Designing a minibinder for a STAS/SEC14 domain protein

How do you grip a surface where aromatic rings sit beside positive charges? Rings favor nonpolar company, while charged groups need water or a polar partner, and a binder has to accommodate both within a few turns of helix. That is the problem posed by our site, on a STAS/SEC14 domain-containing protein from Cytophagales.

Here is the target: MKTYLRNEFITIQYTTEQKIIQLTWTGFVDSDLLRNGLDKAIELARRYQLQFWVMDQRLRRVLRPSDAEWIITDWFPRFQEIDPKSKVAILLPEDTFGEYNTRKNLQEIEKRYAKVMPYQYFHTLKQAQYWFEKS

And here is our starting design, a helical minibinder of 72 residues: SDEIDKEILKEVEKIFKIFREFSEEGGLTSEEFEEFKEEFVEAVENLLEGASPEFKEKVRKLIPEIIEEVEQ

The two are predicted to dock like this:
């Protein structure tokens, strides 16, 4: 995989051959770096027609409420417009509070929007890649 | 059972630690902090679902103490 962006909190990697974009989240992610990283991920996915998203949140801690709200209300609608065939694999935070945070945010997305792209939770990257191959 | 309560305690202590750390380091506004407190309580209550009644009561008494500690 090629590295597109790397800072203290977000790493974005991709492969055009398999149409995968992978975001790795670490720690208590800074608001500016988070939002910039997520916007650049959309730009990258549009440019290379990346279809399969990995949200690797295993080392992520909780998100600020304002950042979670921004993701749900601003970023997510723009993300979902990219490709109706997109799939999202989520590697849940190992941190119990972080896991609750992620699940709650996905539940809020499902409540707010009539249609949501396919997503599933996985423990390992290998399981997520298998799920993508069934596409 | 005592074994279930002990497993839940480990996870509760992790949530307490994270709440303290993020409250200190996260740079939250007053409004964000109010929302974060609500999410903290919800996360703890979610873990307690399988706990004994007596253990639930013990943990529930700690929640406001942890919040007060952070607010000072």
């Amino acid at each position: 995989m090629k590295t597109y962006l790397r800072n203290e909190f977000i790493t974005i990697q991709y492969t055009t051959e398999q149409k995968i974009i992978q975001l790795t989240w670490t720690g208590f992610v800074d608001s500016d770096l988070l939002r910039n990283g997520l916007d650049k991920a959309i730009e990258l996915a549009r440019r290379y027609q990346l279809q399969f998203w990995v949200m690797d949140q295993r080392l992520r801690r909780v998100l600020r409420p304002s950042d979670a709200e921004w993701i749900i209300t601003d970023w997510f609608p723009r993300f979902q417009e990219i490709d109706p065939k997109s799939k999202v694999a989520i590697l849940l935070p190992e941190d119990t509070f972080g896991e609750y945070n992620t699940r709650k945010n996905l539940q809020e997305i499902e409540k707010r929007y009539a249609k949501v792209m396919p997503y599933q939770y996985f423990h390992t990257l290998k399981q997520a890649q298998y799920w993508f191959e069934k596409s | 059972s005592d074994e279930i309560d002990k497993e839940i305690l480990k996870e509760v202590e992790k949530i307490f630690k994270i709440f303290r750390e993020f409250s200190e380091e996260g740079g939250l506004t007053s409004e964000e902090f109010e929302e974060f407190k609500e999410e903290f309580v919800e996360a703890v209550e979610n873990l307690l679902e399988g706990a004994s009644p007596e253990f639930k009561e013990k943990v529930r008494k700690l929640i406001p103490e942890i919040i007060e500690e952070v607010e000072q």

The target's loops present Phe28, Asp95 and the stretch from Arg61 to Arg64. Its helices supply Pro65, Ser66, Thr96, Phe97, Tyr100, Asn101 and Lys104. The binder meets them with its first two helices and the loop between. Every structure and every change in binding here is computed, with nothing measured at the bench. Mutations are always in the binder, and each mutant is made from the running best, initially the starting design.

1. Judged against the running best, p.Phe22Leu weakens predicted binding. Phe22, in the first helix, rests against the target's Phe28, Val62, Leu63 and Arg64. Leucine trades the last two for Arg61 and Phe97, and among other shifts, binder Gly26 loses its backbone hydrogen bond to target Arg64. The broad ring probably fits these loops better than a smaller, branched side chain, and it stays.

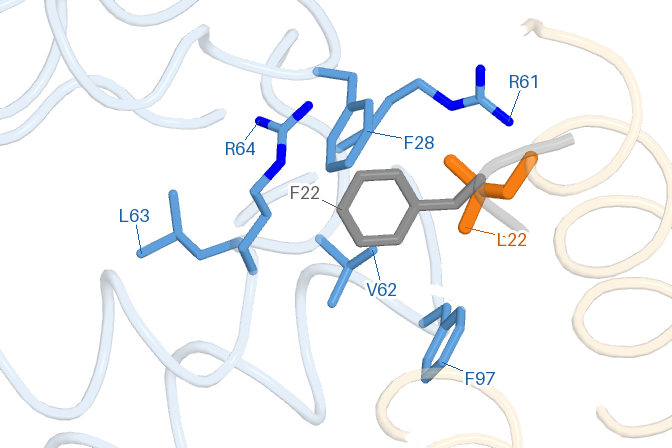
Here is p.Phe22Leu, old side chain gray and new orange, with target Phe28, Arg61 to Arg64 and Phe97 in blue. Dashes in these pictures mark polar contacts in a single prediction; some don't hold up in repeat predictions, and the text doesn't count them.

2. Introduced together, p.Glu39Met, p.Asn46Ile and p.Lys58Glu are a setback for predicted binding. In the second helix, Met39 gives up glutamate's hydrogen bond to target Asn101 and its contact with Tyr100, while Ile46 touches that tyrosine as asparagine does. Position 58, in the third helix, has no lasting contact either way. The lost hydrogen bond is a plausible cause, but we cannot separate the three mutations.

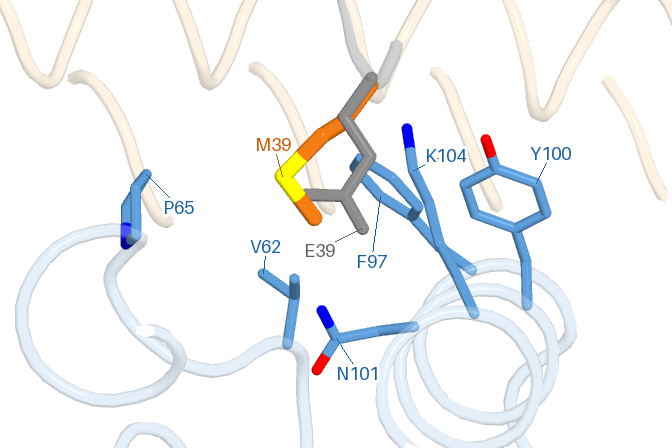
We see p.Glu39Met near target Phe97, Tyr100, Asn101 and Lys104.

3. With p.Phe19Trp, the prediction is a step back from the running best. Phe19, in the first helix, only grazes target Phe97, and tryptophan finds no consistent partner at all. Although binder Glu39 gains a salt bridge to target Lys104, the larger ring seems to add bulk without adding useful packing.

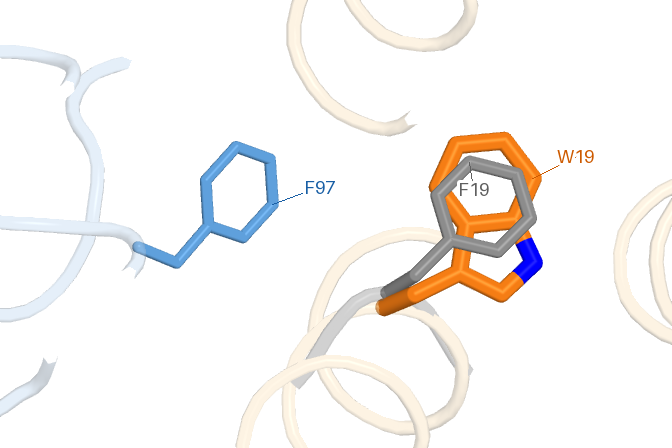
This is p.Phe19Trp with target Phe97.

4. The mutant p.Glu25Asp gives a large loss in predicted affinity. Glu25, at the end of the first helix, just brushes target Phe28, and with aspartate the binder cannot be placed reliably. Aspartate keeps the charge but is shorter and less comfortable in a helix. That may matter, since the faint original contact does not explain so large an effect.

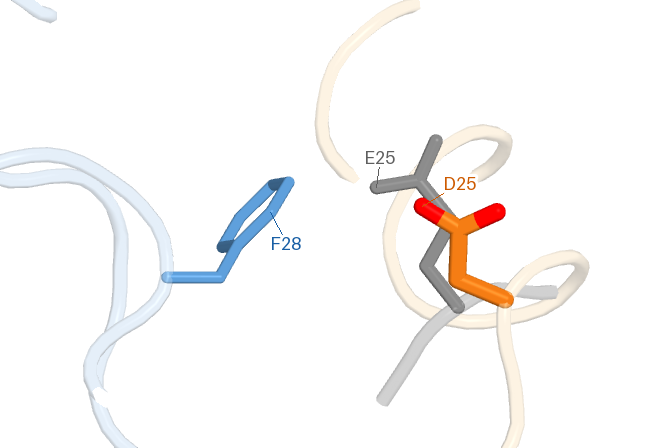
Laid onto the earlier design's pose, p.Glu25Asp appears with target Phe28.

5. Compared with the running best, p.Glu11Phe, p.Phe19Tyr and p.Leu47Trp together diminish predicted binding. Beforehand, Glu11 hydrogen-bonds to target Thr96, Leu47 leans on that same threonine, and Phe19 skims target Phe97. The mutant's docking is uncertain, so we have no new contacts to read. Crowding or the removal of a polar partner could each contribute.

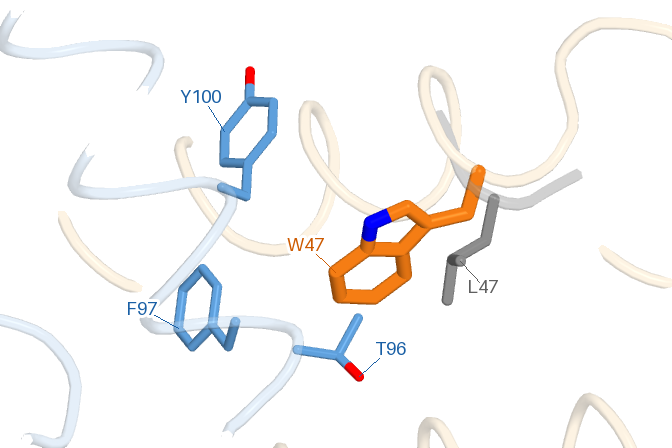
The view shows p.Leu47Trp with target Thr96, Phe97 and Tyr100.

6. In this binder, p.Glu21Trp, p.Glu32His and p.Glu39Asp are a severe setback for modelled binding. Each original glutamate has a polar partner on the target: Glu21 forms a salt bridge with Arg61, Glu32 hydrogen-bonds to Ser66, and Glu39 to Asn101. No trustworthy arrangement emerges for the mutant. Disturbing these links at once may be too much, though no single mutation can take the blame.

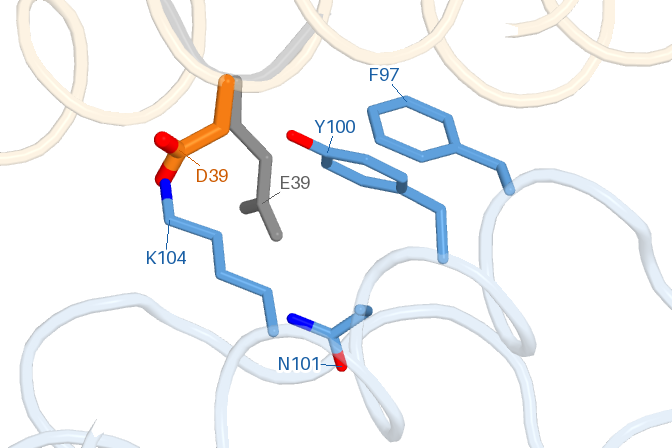
Here p.Glu39Asp is overlaid on the earlier design's pose, beside target Phe97, Tyr100, Asn101 and Lys104.

7. For p.Ile15Thr, the prediction is an improvement on the running best. Ile15, in the first helix, touches target Thr96 and Phe97. Threonine keeps only Phe97, while binder Ile18 gains contact with target Arg61. A smaller, more polar side chain may let this helix settle more comfortably against the target. We carry Thr15 forward.

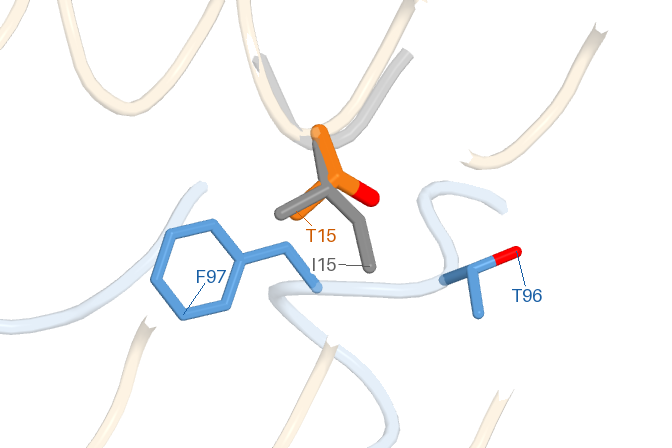
We see p.Ile15Thr beside target Thr96 and Phe97.

8. The mutant p.Ala43Leu shows a steep drop in predicted affinity. Both side chains reach from the second helix to target Phe97 and Tyr100. With leucine, however, binder Ile18 loses target Phe28, binder Glu39 loses target Tyr100, and the Gly26 backbone bond to target Arg64 disappears. Such scattered losses suggest that the extra bulk props the interface open.

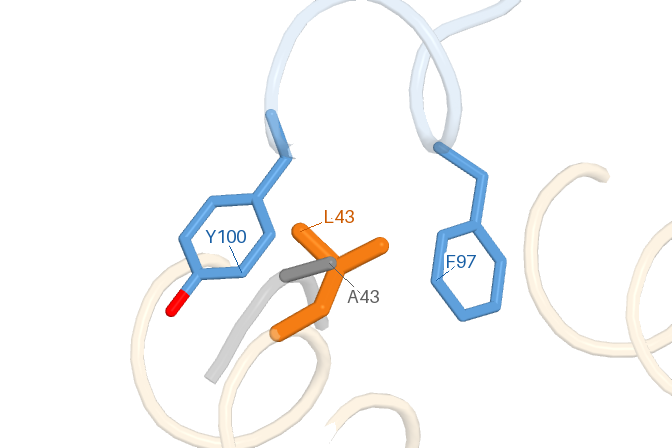
This is p.Ala43Leu against target Phe97 and Tyr100.

9. Set against the running best, p.Ile18Met greatly weakens predicted binding. Either residue, in the first helix, contacts target Phe28, Arg61, Asp95 and Phe97, so the contacts offer no explanation. Perhaps branched isoleucine fills this space in a way that the longer, more flexible methionine cannot.

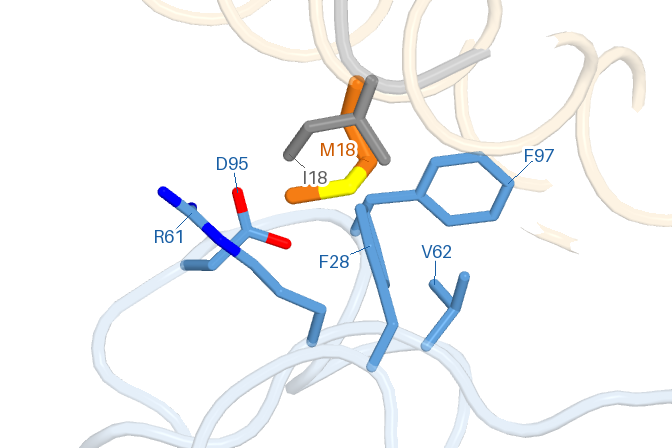
Around p.Ile18Met are target Phe28, Arg61, Val62, Asp95 and Phe97.

10. Introduced into this binder, p.Thr15His is a major setback for predicted binding. Histidine keeps target Phe97 and reaches Thr96, but binder Ile18 loses target Arg61. That echoes the pattern with isoleucine at position 15, and suggests that a larger residue here gains its extra contact at a neighbor's expense.

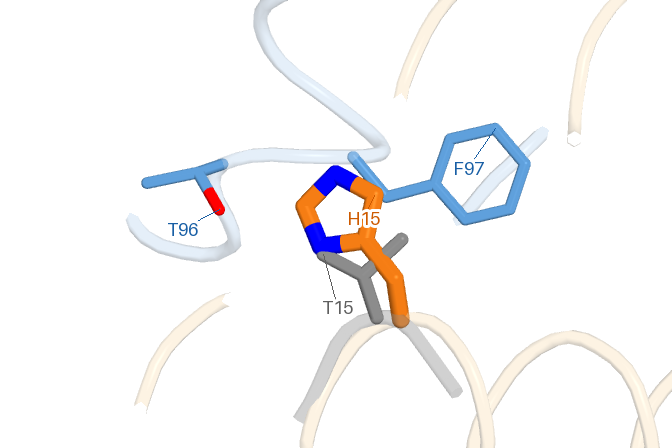
Here is p.Thr15His with target Thr96 and Phe97.

11. With p.Leu47Tyr, predicted binding falls far behind the running best. Leu47, in the second helix, sits against target Thr96, whereas the tyrosine mutant has no dependable placement. Tryptophan here also belongs to a mutant with uncertain docking, so there may be little room for a large ring.

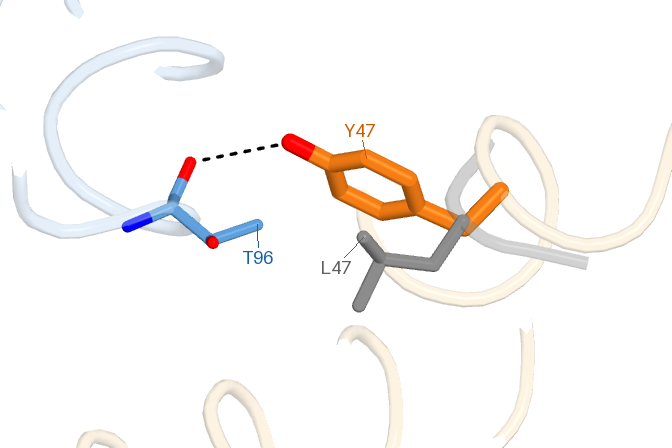
The view shows p.Leu47Tyr and target Thr96.

12. The mutant p.Phe22Asp brings a large loss in computed affinity. It removes the ring that lies across target Phe28, Val62, Leu63 and Arg64, and no convincing complex results. You might expect nearby arginines to welcome an acid, but taken with the leucine result, this position appears to need broad nonpolar surface.

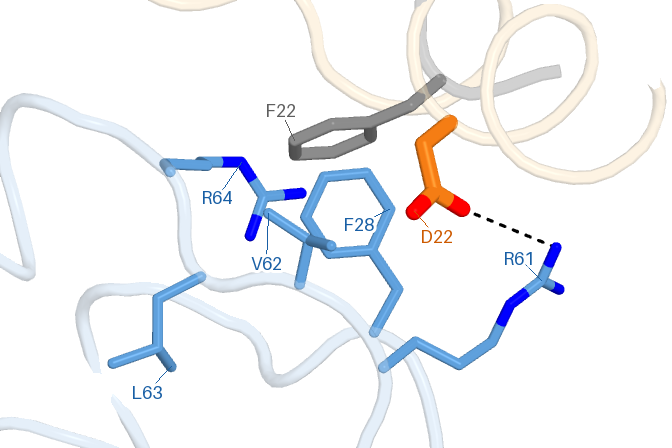
We see p.Phe22Asp with target Phe28 and Arg61 to Arg64.

13. Judged against the running best, p.Thr15Arg sharply diminishes predicted binding. Threonine touches target Phe97, while with arginine the binder's position is unresolved. Isoleucine, histidine and arginine differ greatly in chemistry, yet all are larger than threonine and all fare worse, which points toward a size limit.

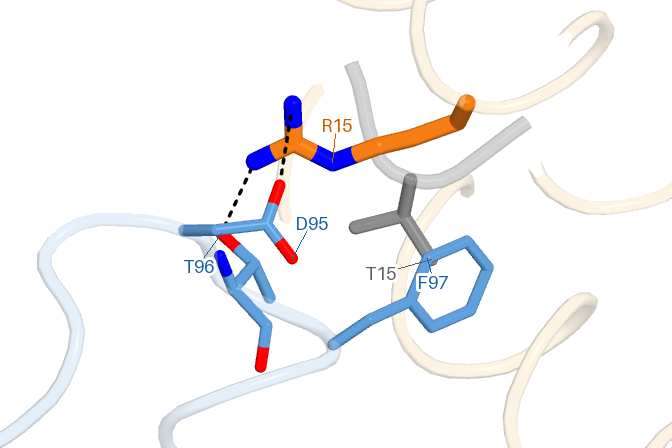
This is p.Thr15Arg near target Asp95, Thr96 and Phe97.

14. In this binder, p.Phe36Leu is an improvement for predicted binding. Leucine, in the second helix, keeps the ring's contacts with target Val62 and Phe97. Meanwhile binder Glu21 picks up target Phe28, and binder Glu39 lets go of target Phe97. A smaller hydrophobic residue may cover the same patch with less crowding. Leu36 joins Thr15 in the running best.

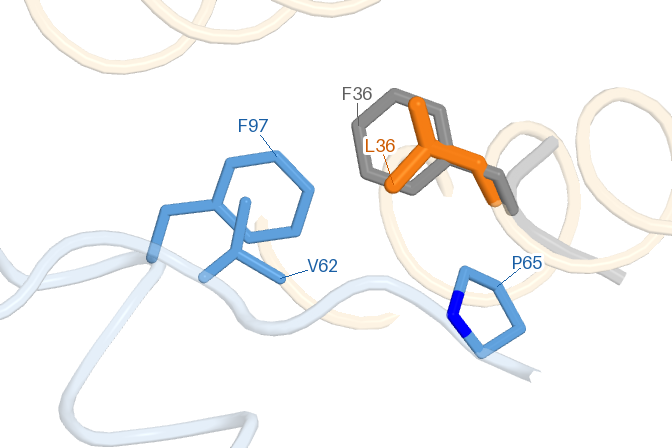
Around p.Phe36Leu are target Val62, Pro65 and Phe97.

15. For p.Ala43Leu, now alongside Leu36, the prediction is a large regression from the running best. Like alanine, leucine meets target Phe97 and Tyr100. Binder Glu21 and Glu25 gain salt bridges to target Arg61, but binder Thr15 loses target Phe97, and binder Ile18 loses target Phe28 and Arg61. Again, bulk here seems to unseat the first helix, and new salt bridges do not compensate.

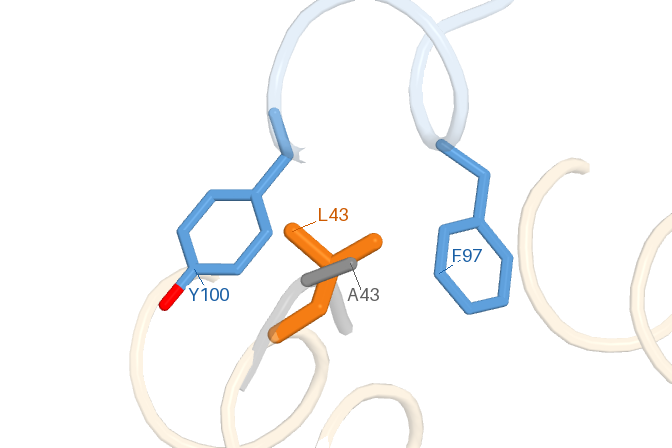
Here p.Ala43Leu appears with target Phe97 and Tyr100.

16. The mutant p.Glu25Lys yields a gain in predicted affinity. Glu25 has no persistent contact at this stage, whereas lysine lies against target Phe28. Binder Glu32 also gains contact with target Arg64, though the Gly26 backbone bond to that arginine goes. Lysine's long hydrocarbon stem and positive tip can both suit an aromatic ring, which may explain the gain. We keep Lys25.

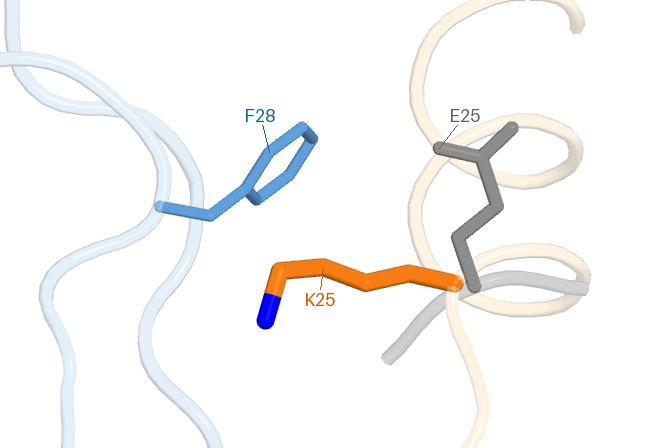
We see p.Glu25Lys beside target Phe28.

17. Compared with the running best, p.Glu42Phe weakens predicted binding. Glu42, in the second helix, touches and hydrogen-bonds to target Tyr100 and forms a salt bridge with target Lys104. Phenylalanine retains only the packing, and binder Asn46 loses that tyrosine. Although binder Glu35 takes up the salt bridge, the ring is apparently a poor trade for glutamate's polar interactions.

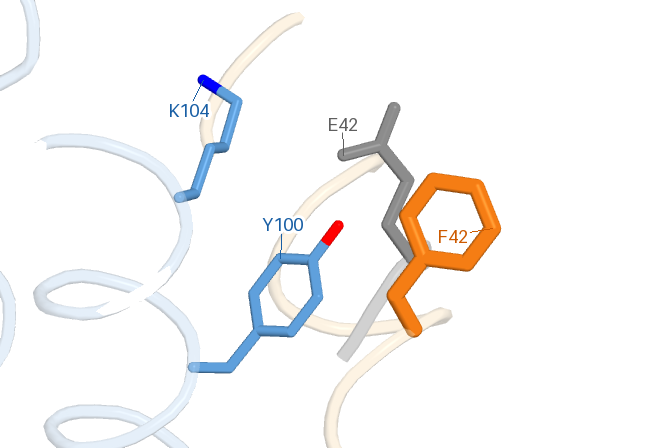
This is p.Glu42Phe with target Tyr100 and Lys104.

18. Introduced together, p.Glu35Ile, p.Phe40Met and p.Asn46Leu improve predicted binding. These second-helix positions keep their respective target partners, Pro65, Phe97 and Tyr100. Binder Glu39 gains a salt bridge to target Lys104 and binder Ala43 reaches target Thr96, while the losses include the hydrogen bond from binder Glu42 to target Tyr100. Nonpolar side chains plausibly suit the proline and tyrosine rings, but the credit belongs to the group, and we keep all three.

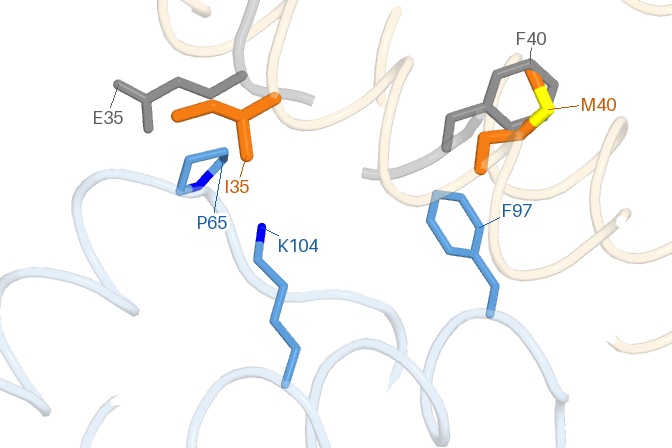
The view shows p.Glu35Ile and p.Phe40Met with target Pro65, Phe97 and Lys104.

19. With p.Ile18Arg, p.Lys25Trp and p.Leu36Ile, predicted binding drops far below the running best. Arg18 forms a salt bridge with target Asp95, but abandons Phe28 and Phe97 and brings its positive charge close to target Arg61. Trp25 extends from target Phe28 to Val29 and Arg64, and Ile36 exchanges target Val62 for Pro65. Lost packing and repulsion make position 18 a reasonable suspect, though it is not isolated here.

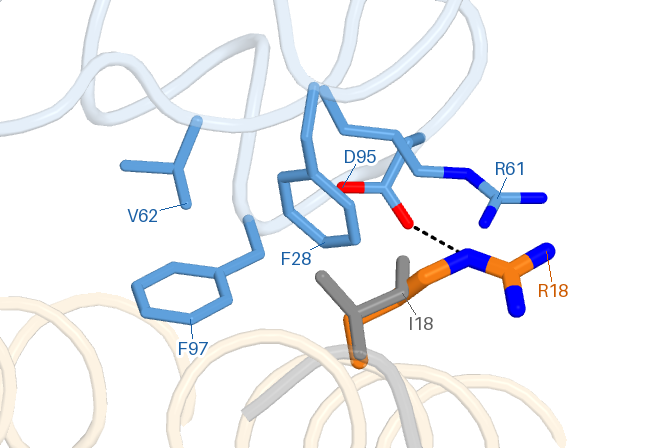
Around p.Ile18Arg are target Phe28, Arg61, Val62, Asp95 and Phe97.

Our overall best is therefore mutant 18, carrying p.Ile15Thr, p.Glu25Lys, p.Glu35Ile, p.Phe36Leu, p.Phe40Met and p.Asn46Leu. It is predicted to bind far better than the starting design, and its interface is modelled with confidence.

Here is its sequence: SDEIDKEILKEVEKTFKIFREFSEKGGLTSEEFEILKEEMVEAVELLLEGASPEFKEKVRKLIPEIIEEVEQ

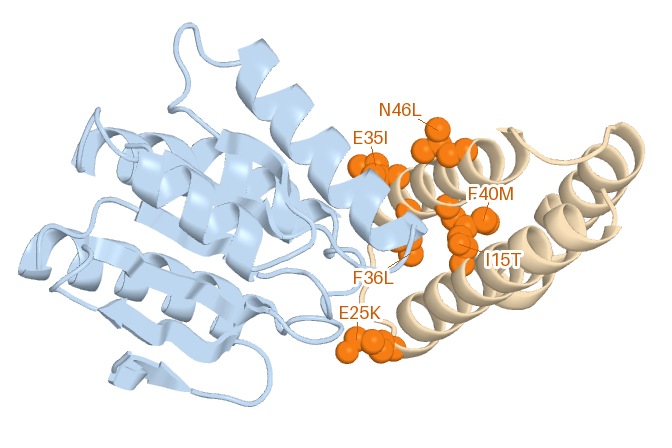
The whole complex shows the target in pale blue and the binder in pale orange, with side chains that differ from the start as orange spheres.

So what does this target want? The predictions favor a closely fitted nonpolar core. On the binder's first helix, that means Ile18 spanning target Phe28 and Phe97, an aromatic Phe22 against the target's loops, and Lys25 beside target Phe28. On the second, they favor leucine at 36 against target Val62 and Phe97 and, as a set, Ile35, Met40 and Leu46 against target Pro65, Phe97 and Tyr100.

Around that core, the predictions favor keeping the binder's glutamates: Glu32 by target Arg64 and Ser66, Glu39 by target Asn101 and Lys104, and Glu42 by target Tyr100. Only the last is tested alone, so the case for the others is weaker.

They also favor keeping binder positions 15 and 43 small, with threonine and alanine. They argue against larger rings at 19 and 47, aspartate at 22 or 25, and methionine at 18, even though it reaches the same partners as isoleucine. Above all, they argue against adding bulk around target Phe97, where the favored side chains appear to meet the ring while leaving their neighbors room to reach the target too.